# A minibinder against a Nonlabens IS200-like transposase domain

A tyrosine, offering both an aromatic ring and a stretch of strand backbone, distinguished the site on the target, a transposase IS200-like domain-containing protein from Nonlabens. All structures and binding effects were predicted by computation, and none was measured.

Target sequence: MSRNFHQLHLHLVFVTKHRDHLINDQLEKSLYQHLWVKAHELELFPIAINGTKDHLHLLIGIPSTLSVASIVKNLKGSSSRFANDFMGNQDLFQWSRGYEAFTVSKKDIPMIKSYIRNQNDHHKKGSVKSDLEF

Starting 83-residue minibinder: SLPLHLRVRTDEDQEDLVGDLITHGVAAFEAAKARGDLTTEEIMQRVVDAIREQIVKHRGSDDGATIEASLDGDTIEILVTLR

Co-folded model of the target and the binder:
Amino acid sequence: MSRNFHQLHLHLVFVTKHRDHLINDQLEKSLYQHLWVKAHELELFPIAINGTKDHLHLLIGIPSTLSVASIVKNLKGSSSRFANDFMGNQDLFQWSRGYEAFTVSKKDIPMIKSYIRNQNDHHKKGSVKSDLEF
Amino acid sequence: SLPLHLRVRTDEDQEDLVGDLITHGVAAFEAAKARGDLTTEEIMQRVVDAIREQIVKHRGSDDGATIEASLDGDTIEILVTLR
Repeated sequence: MSRNFHQLHLHLVFVTKHRDHLINDQLEKSLYQHLWVKAHELELFPIAINGTKDHLHLLIGIPSTLSVASIVKNLKGSSSRFANDFMGNQDLFQWSRGYEAFTVSKKDIPMIKSYIRNQNDHHKKGSVKSDLEF
Repeated sequence: SLPLHLRVRTDEDQEDLVGDLITHGVAAFEAAKARGDLTTEEIMQRVVDAIREQIVKHRGSDDGATIEASLDGDTIEILVTLR
């Protein structure tokens, strides 16, 4: 019996300051790649990342020996610095204060992963949920 | 199995507290489950107690903190709001 399956799974939502559209087309792919690589460097198990111009969703596995507070601080801090370096000005990119974190049961991982992957499709096409309710 | 849906939000820059509430809340949940002799309501209350302890540890009191706990079927739902 393996204990390697006892990981905390978190769905994290980071929102840009004032919901400004800071995650533009030029930054988007590089920012996601930075976070994916950073998560691996922190010994995490990234599962899905996607978002829109004003927020992103990240689904990650966290080994039980690691601090969630430290992990989130590192992810937000390193990505903000990366985005500012990418944009050439250290004050252009900021995350909003706080974040949202949701624990995800193992059985719900496929559903949350699918939800995250479809973020831009829903907003970009505008024909399913966002059209009708917003 | 018994799922825990723990959501933590804040209006302030309290990122260290949010992460610690997640970590300690989940740890309390797993420890209570591992006992094998607790009801779902008893497990939920232990999670709430652990969360309150961390809030008091970080802030000196639980003033301005709201912990909303409920059962949705077999899922423990806990929302923590920090002001």

Initially, the binder's first strand lay against target Glu100, Phe102 and Thr103. Its first helix covered target Tyr99, Leu8 and Leu10 and formed salt bridges with target Lys73 and Lys76. Each variant carried replacements in the binder and was compared with the running best from which it was made.

## The first strand and first helix

Predicted affinity decreased following p.Leu6Phe and p.Thr23Ile, with the starting design as reference. Binder Leu6 had hydrogen-bonded through its backbone to target Thr103, and binder Thr23 to the backbone of target Val68. The variant could not be placed reliably, so either the added bulk or the lost hydroxyl might have been responsible.

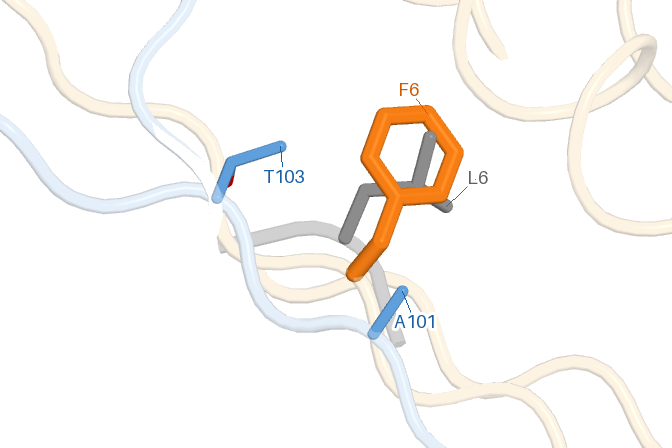
Replacement p.Leu6Phe is overlaid on the earlier pose, with the old side chain gray, the new one orange, and target Ala101 and Thr103 blue. Dashes in these pictures mark polar contacts in a single prediction; only those that persist from model to model count as bonds in the text.

Together, p.Glu12Lys and p.Thr23Glu made the modelled binder far stickier, and both were carried forward. Binder residue 12 only grazed target Arg97 and Gly98, whichever charge it bore. Binder Glu23 kept the hydrogen bond to the target Val68 backbone and added packing there, while binder Asp13 gained a salt bridge with target Lys76. A carboxylate plausibly suited the exposed amides at the start of this target helix, although its contribution was not isolated.

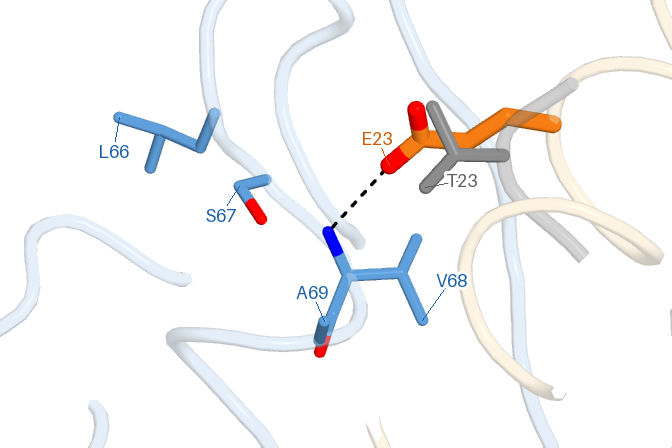
Replacement p.Thr23Glu is shown beside target Ser67, Val68 and Ala69.

Carrying p.Thr10Gln and p.Ile22Trp, the binder was predicted to bind far less readily. Binder Thr10 had paired with the backbone of target Tyr99, and binder Ile22 had rested against target Leu8 and Leu10. No dependable pose emerged; an indole may have been too large for that aliphatic patch.

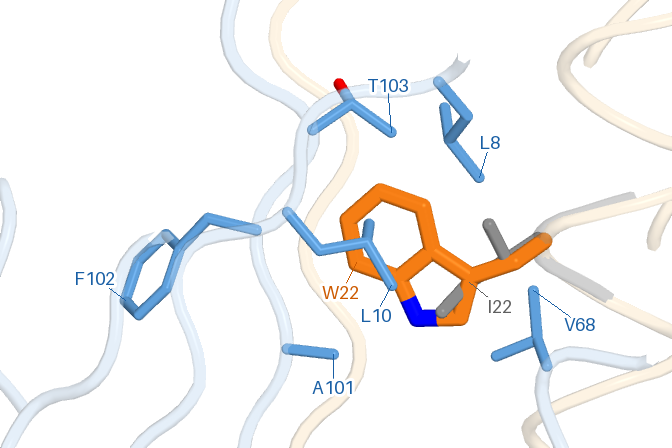
Replacement p.Ile22Trp is overlaid on the earlier pose near target Leu8, Leu10 and Ala101.

Computed affinity fell sharply following p.Gly19Ile and p.Glu30Thr. Binder Gly19 had skimmed target Val68 and Ala69, whereas binder Glu30 had lacked a stable contact. The variant's placement was uncertain, but a branched side chain in place of glycine could have held the helix off the target.

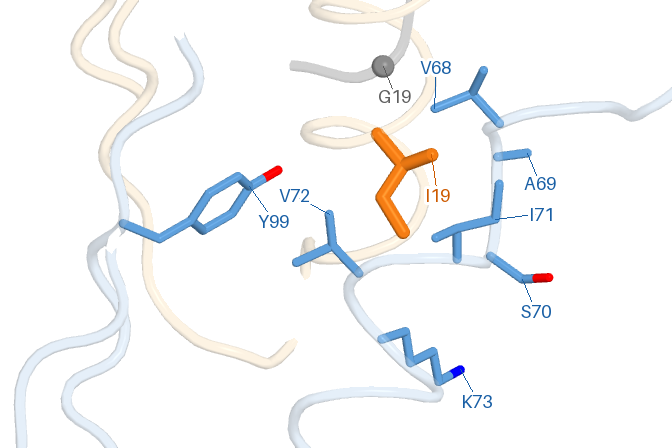
Replacement p.Gly19Ile is shown among target Val68, Ala69, Val72 and Tyr99.

The pair p.Glu23Thr and p.Ala31Arg left the binder much less sticky in the prediction. Binder Thr23 scarcely reached target Val68, giving up the glutamate's hydrogen bond and packing, and binder Asp13 switched its salt bridge from target Lys76 to Arg97. Binder residue 31 stayed clear of the target, suggesting that the loss of Glu23 mattered more.

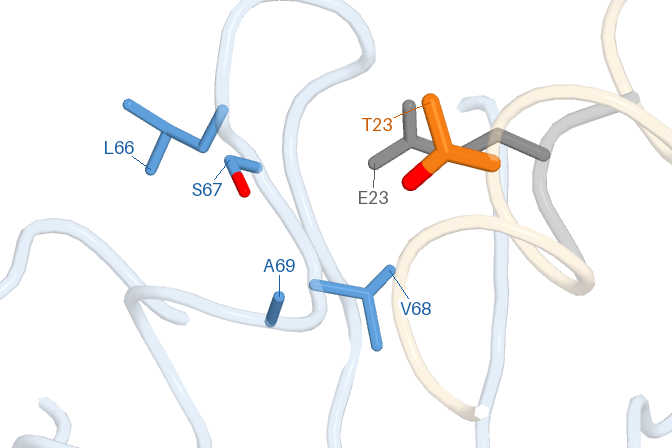
Replacement p.Glu23Thr is shown beside target Ser67, Val68 and Ala69.

With p.Leu6Trp and p.Glu30Met, the binder was expected to bind much less readily. Binder Leu6 had supplied backbone pairing and packing at target Thr103, while binder Glu30 had no regular partner. As with phenylalanine at position 6, no credible complex resulted, hinting that aromatic bulk disturbed the strand pairing.

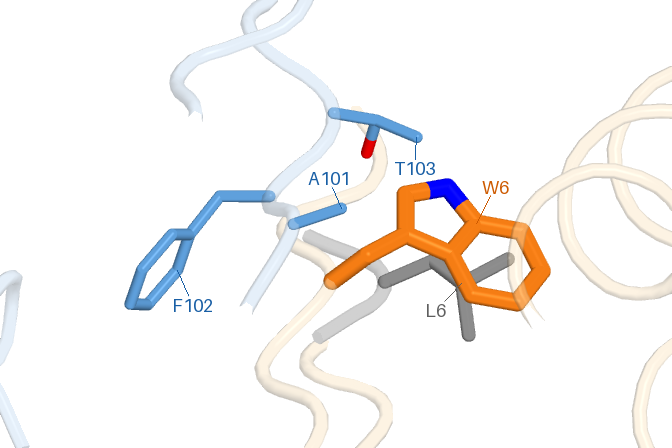
Replacement p.Leu6Trp is overlaid on the earlier pose near target Ala101, Phe102 and Thr103.

## The acidic stretch and the periphery

Predicted affinity declined following p.Thr10Glu and p.Asp13Ser. Binder residue 10 exchanged its backbone pairing with target Tyr99 for contacts with target Arg97 and Gly98. Neutral serine could not keep binder Asp13's salt bridge with target Lys76. The pose also shifted, separating binder Leu6 from its backbone partner, target Thr103, and the new contacts apparently did not compensate.

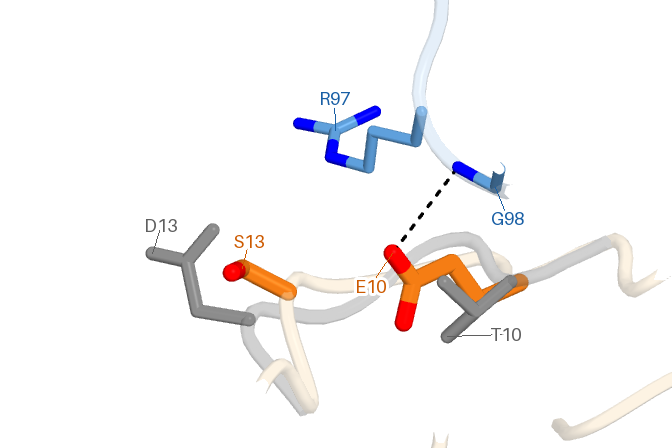
Replacements p.Thr10Glu and p.Asp13Ser are shown near target Arg97 and Gly98, with the old binder overlaid on the new pose.

Introducing p.Glu15Leu and p.Val18Leu rendered the modelled binder far less sticky. Both leucines lay against target Tyr99, as their predecessors had, but target Lys76 lost its salt bridges with binder Glu15 and Asp13. Hydrophobic contact seemed a poor substitute for charge pairing with this lysine.

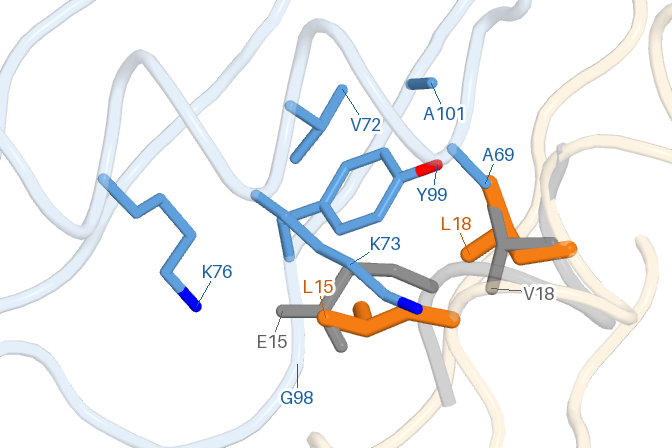
Replacements p.Glu15Leu and p.Val18Leu are shown with target Lys73, Lys76 and Tyr99.

Bearing p.Glu41Arg and p.Thr81Val, the binder was predicted to bind more readily and became the running best. These positions, in its second helix and third strand, made no lasting target contact before or after. The contacts did not explain the gain.

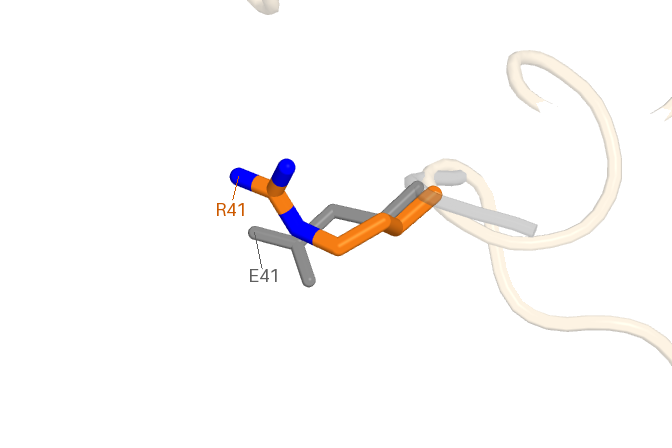
Replacement p.Glu41Arg is shown with no target residue close enough to draw.

Computed affinity decreased following p.Val56Ile and p.Arg83His. Neither position, in the binder's second helix and at its C terminus, engaged the target. Elsewhere, binder Thr10 lost packing against target Tyr99 and binder Lys12 gained backbone pairing with target Gly98, but any link to the replacements was unclear.

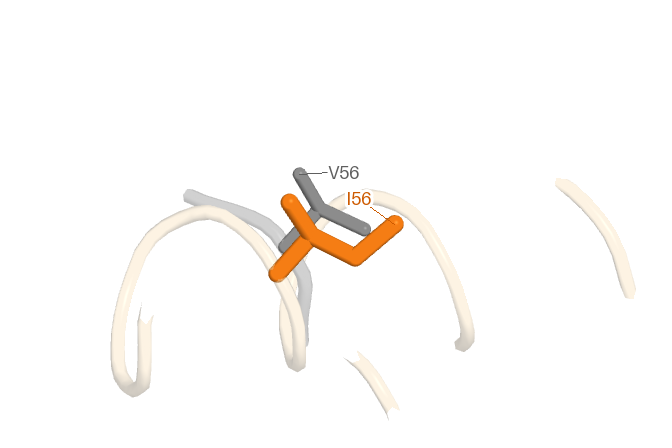
Replacement p.Val56Ile is shown with no target residue in drawing range.

## The N-terminal strand and its neighbours

The combination of p.Pro3Asn and p.Thr40Val made the binder stickier in the prediction and was carried forward. Binder Pro3 had leaned on target Lys107, whereas Asn3 hydrogen-bonded to the backbone of target Thr103. The pose shifted: binder Leu4 took over from Leu6 in pairing with target Thr103, and binder Ser1 and His5 gained hydrogen bonds to target Lys107 and Glu100, respectively. Removing proline, which cannot donate a hydrogen bond, may have favored this strand register. Binder residue 40, in the second helix, stayed off the interface, though a contribution could not be excluded.

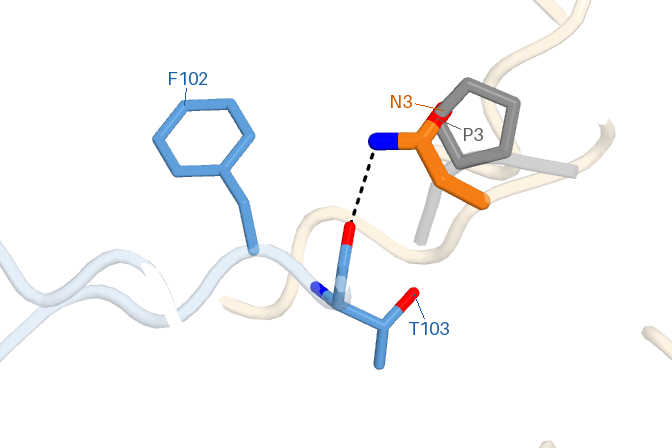
Replacement p.Pro3Asn is shown near target Phe102 and Thr103, with the old binder overlaid on the new pose.

With p.Arg7Trp and p.Glu30Pro, the binder was expected to bind less readily. Binder Trp7 kept arginine's packing against target Glu100, adding a hydrogen bond there and contact with target Phe102. Binder Glu30 had by now settled against target Leu8; proline lost that contact and may have strained the helix. Pairing with target Thr103 also slipped back from binder Leu4 to Leu6.

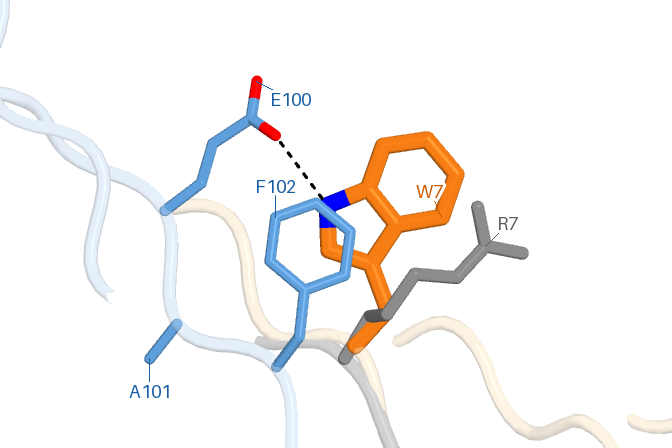
Replacement p.Arg7Trp is shown near target Glu100 and Phe102, with the old binder overlaid on the new pose.

Predicted affinity dropped steeply following p.Asn3Pro and p.Arg7Lys. Binder Lys7 added a salt bridge with target Glu100, but binder Pro3 lost the asparagine's hydrogen bond to target Thr103. Bonds from binder Ser1 to target Lys107 and binder Lys33 to target Ser105 also disappeared. These losses appeared to outweigh the new charge pair.

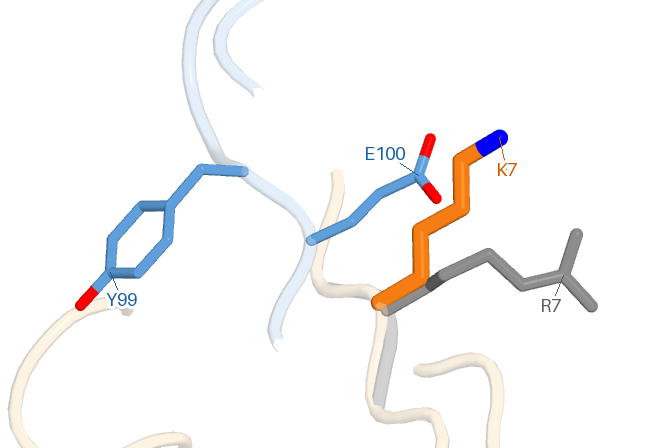
Replacement p.Arg7Lys is shown beside target Tyr99 and Glu100.

Together, p.Val8Asn and p.Gly19Tyr left the modelled binder much less sticky. Binder Val8 had paired with the backbone of target Tyr99, and binder Gly19 had brushed target Ala69 and Tyr99. No trustworthy pose was obtained. Crowding at position 19 would fit the isoleucine result, although asparagine also favors strands less than valine does.

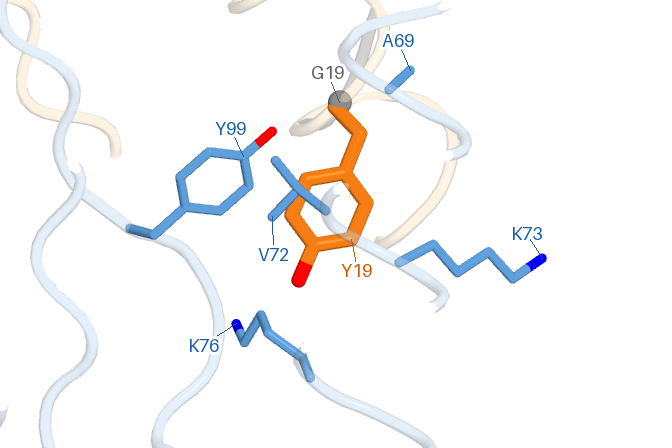
Replacement p.Gly19Tyr is overlaid on the earlier pose near target Ala69, Val72 and Tyr99.

Carrying p.His5Val and p.Asp16Gln, the binder was predicted to bind less readily. Valine gave up binder His5's hydrogen bond to target Glu100 and its packing against target Phe102. Neutral glutamine gave up binder Asp16's salt bridge with target Lys73. Either loss could have mattered, and the strand returned to its earlier register.

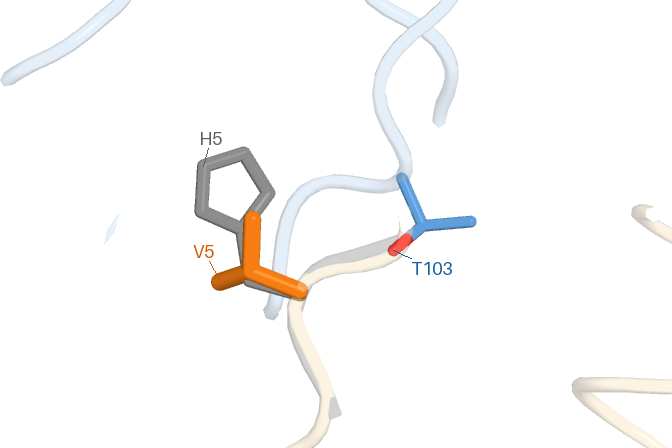
Replacement p.His5Val is shown near target Thr103, with the old binder overlaid on the new pose.

Computed affinity decreased greatly following p.His5Tyr and p.Glu15Val. Binder Tyr5 still touched target Phe102 but lacked the hydrogen bond to target Glu100. Binder Val15 nestled among target Ala69, Val72, Lys73 and Tyr99, forfeiting the salt bridge with target Lys76, and the register reverted. As with leucine at position 15, nonpolar packing apparently could not replace the charge.

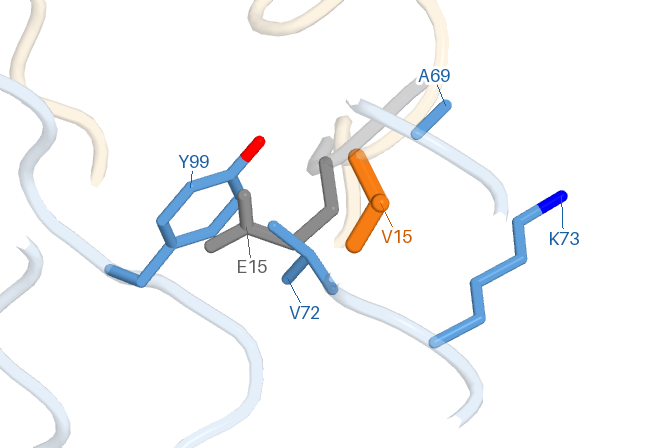
Replacement p.Glu15Val is shown among target Ala69, Val72, Lys73 and Tyr99, with the old binder overlaid on the new pose.

The pair p.Arg7His and p.Asp11Arg rendered the binder far less sticky in the prediction. Binder His7 traded arginine's packing against target Glu100 for a hydrogen bond and reached target Phe102. Binder residue 11 lost its backbone hydrogen bond to target Arg97, perhaps through repulsion between arginines. Binder Ser1, Asn3 and Leu4 also lost hydrogen bonds as the pose moved.

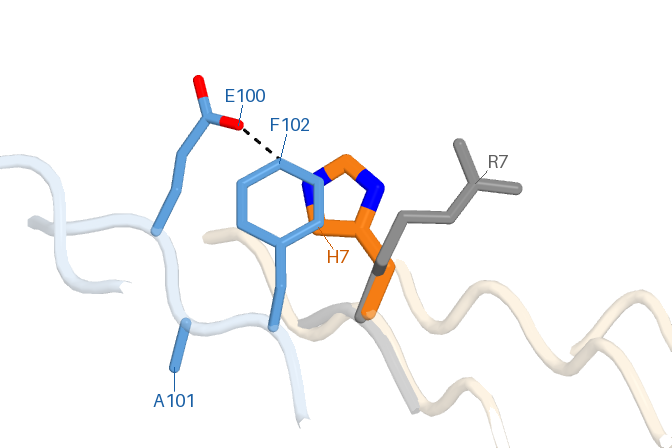
Replacement p.Arg7His is shown near target Glu100 and Phe102, with the old binder overlaid on the new pose.

With p.Arg7His and p.Thr10Val, the binder was expected to bind less readily. Binder His7 again engaged target Glu100 and Phe102, while binder residue 10 moved from target Arg97 to pair with target Tyr99. The same N-terminal bonds were lost, as they had been with Trp7, suggesting that a ring at binder position 7 favored the earlier register.

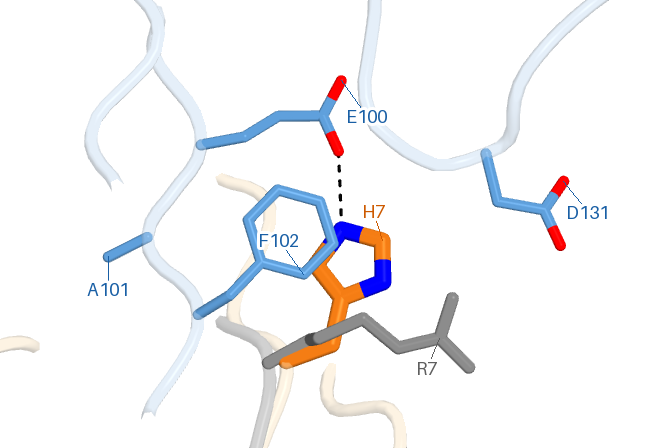
Replacement p.Arg7His is shown near target Glu100, Phe102 and Asp131, with the old binder overlaid on the new pose.

## The whole interface

The best design combined p.Pro3Asn, p.Glu12Lys, p.Thr23Glu, p.Thr40Val, p.Glu41Arg and p.Thr81Val. Its interface was confidently modelled, and its predicted binding was far better than that of the starting design.

Final sequence: SLNLHLRVRTDKDQEDLVGDLIEHGVAAFEAAKARGDLTVREIMQRVVDAIREQIVKHRGSDDGATIEASLDGDTIEILVVLR

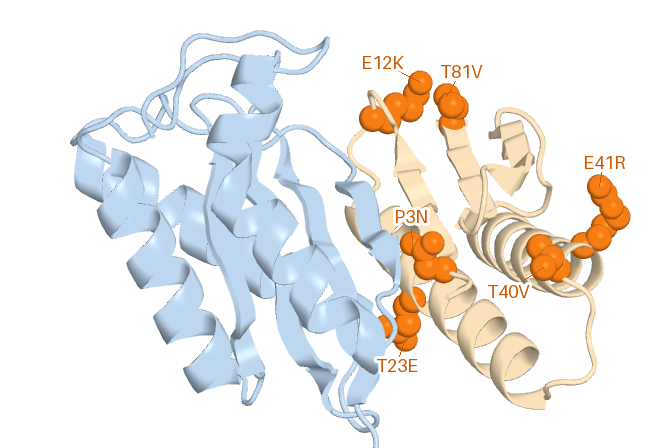
The final complex is shown with the target pale blue, the binder pale orange, and side chains that differ from the start as orange spheres.

Because replacements came in pairs, preferences at single positions remained inferences. The predictions favored a binder strand whose Leu4, Leu6 and Val8 backbones paired with target Thr103, Ala101 and Tyr99, supported by hydrogen-bonding side chains at binder Asn3 and His5. Along the binder helix, they favored acids at positions 15 and 16 facing target Lys76 and Lys73, glycine at 19, and glutamate at 23 against the backbone of target Val68 and Ala69. Aliphatic binder residues at 18, 22 and 26 covered target Tyr99, Ala101, Leu8 and Leu10.

The predictions disfavored binders with proline at 3 or 30, aromatic rings at 6, 7 or 22, bulk at 19, arginine at 11, or a nonpolar residue at 15. Extra local contacts generally did not rescue a variant that lost its N-terminal hydrogen bonds or its charge pairing with the target's lysines.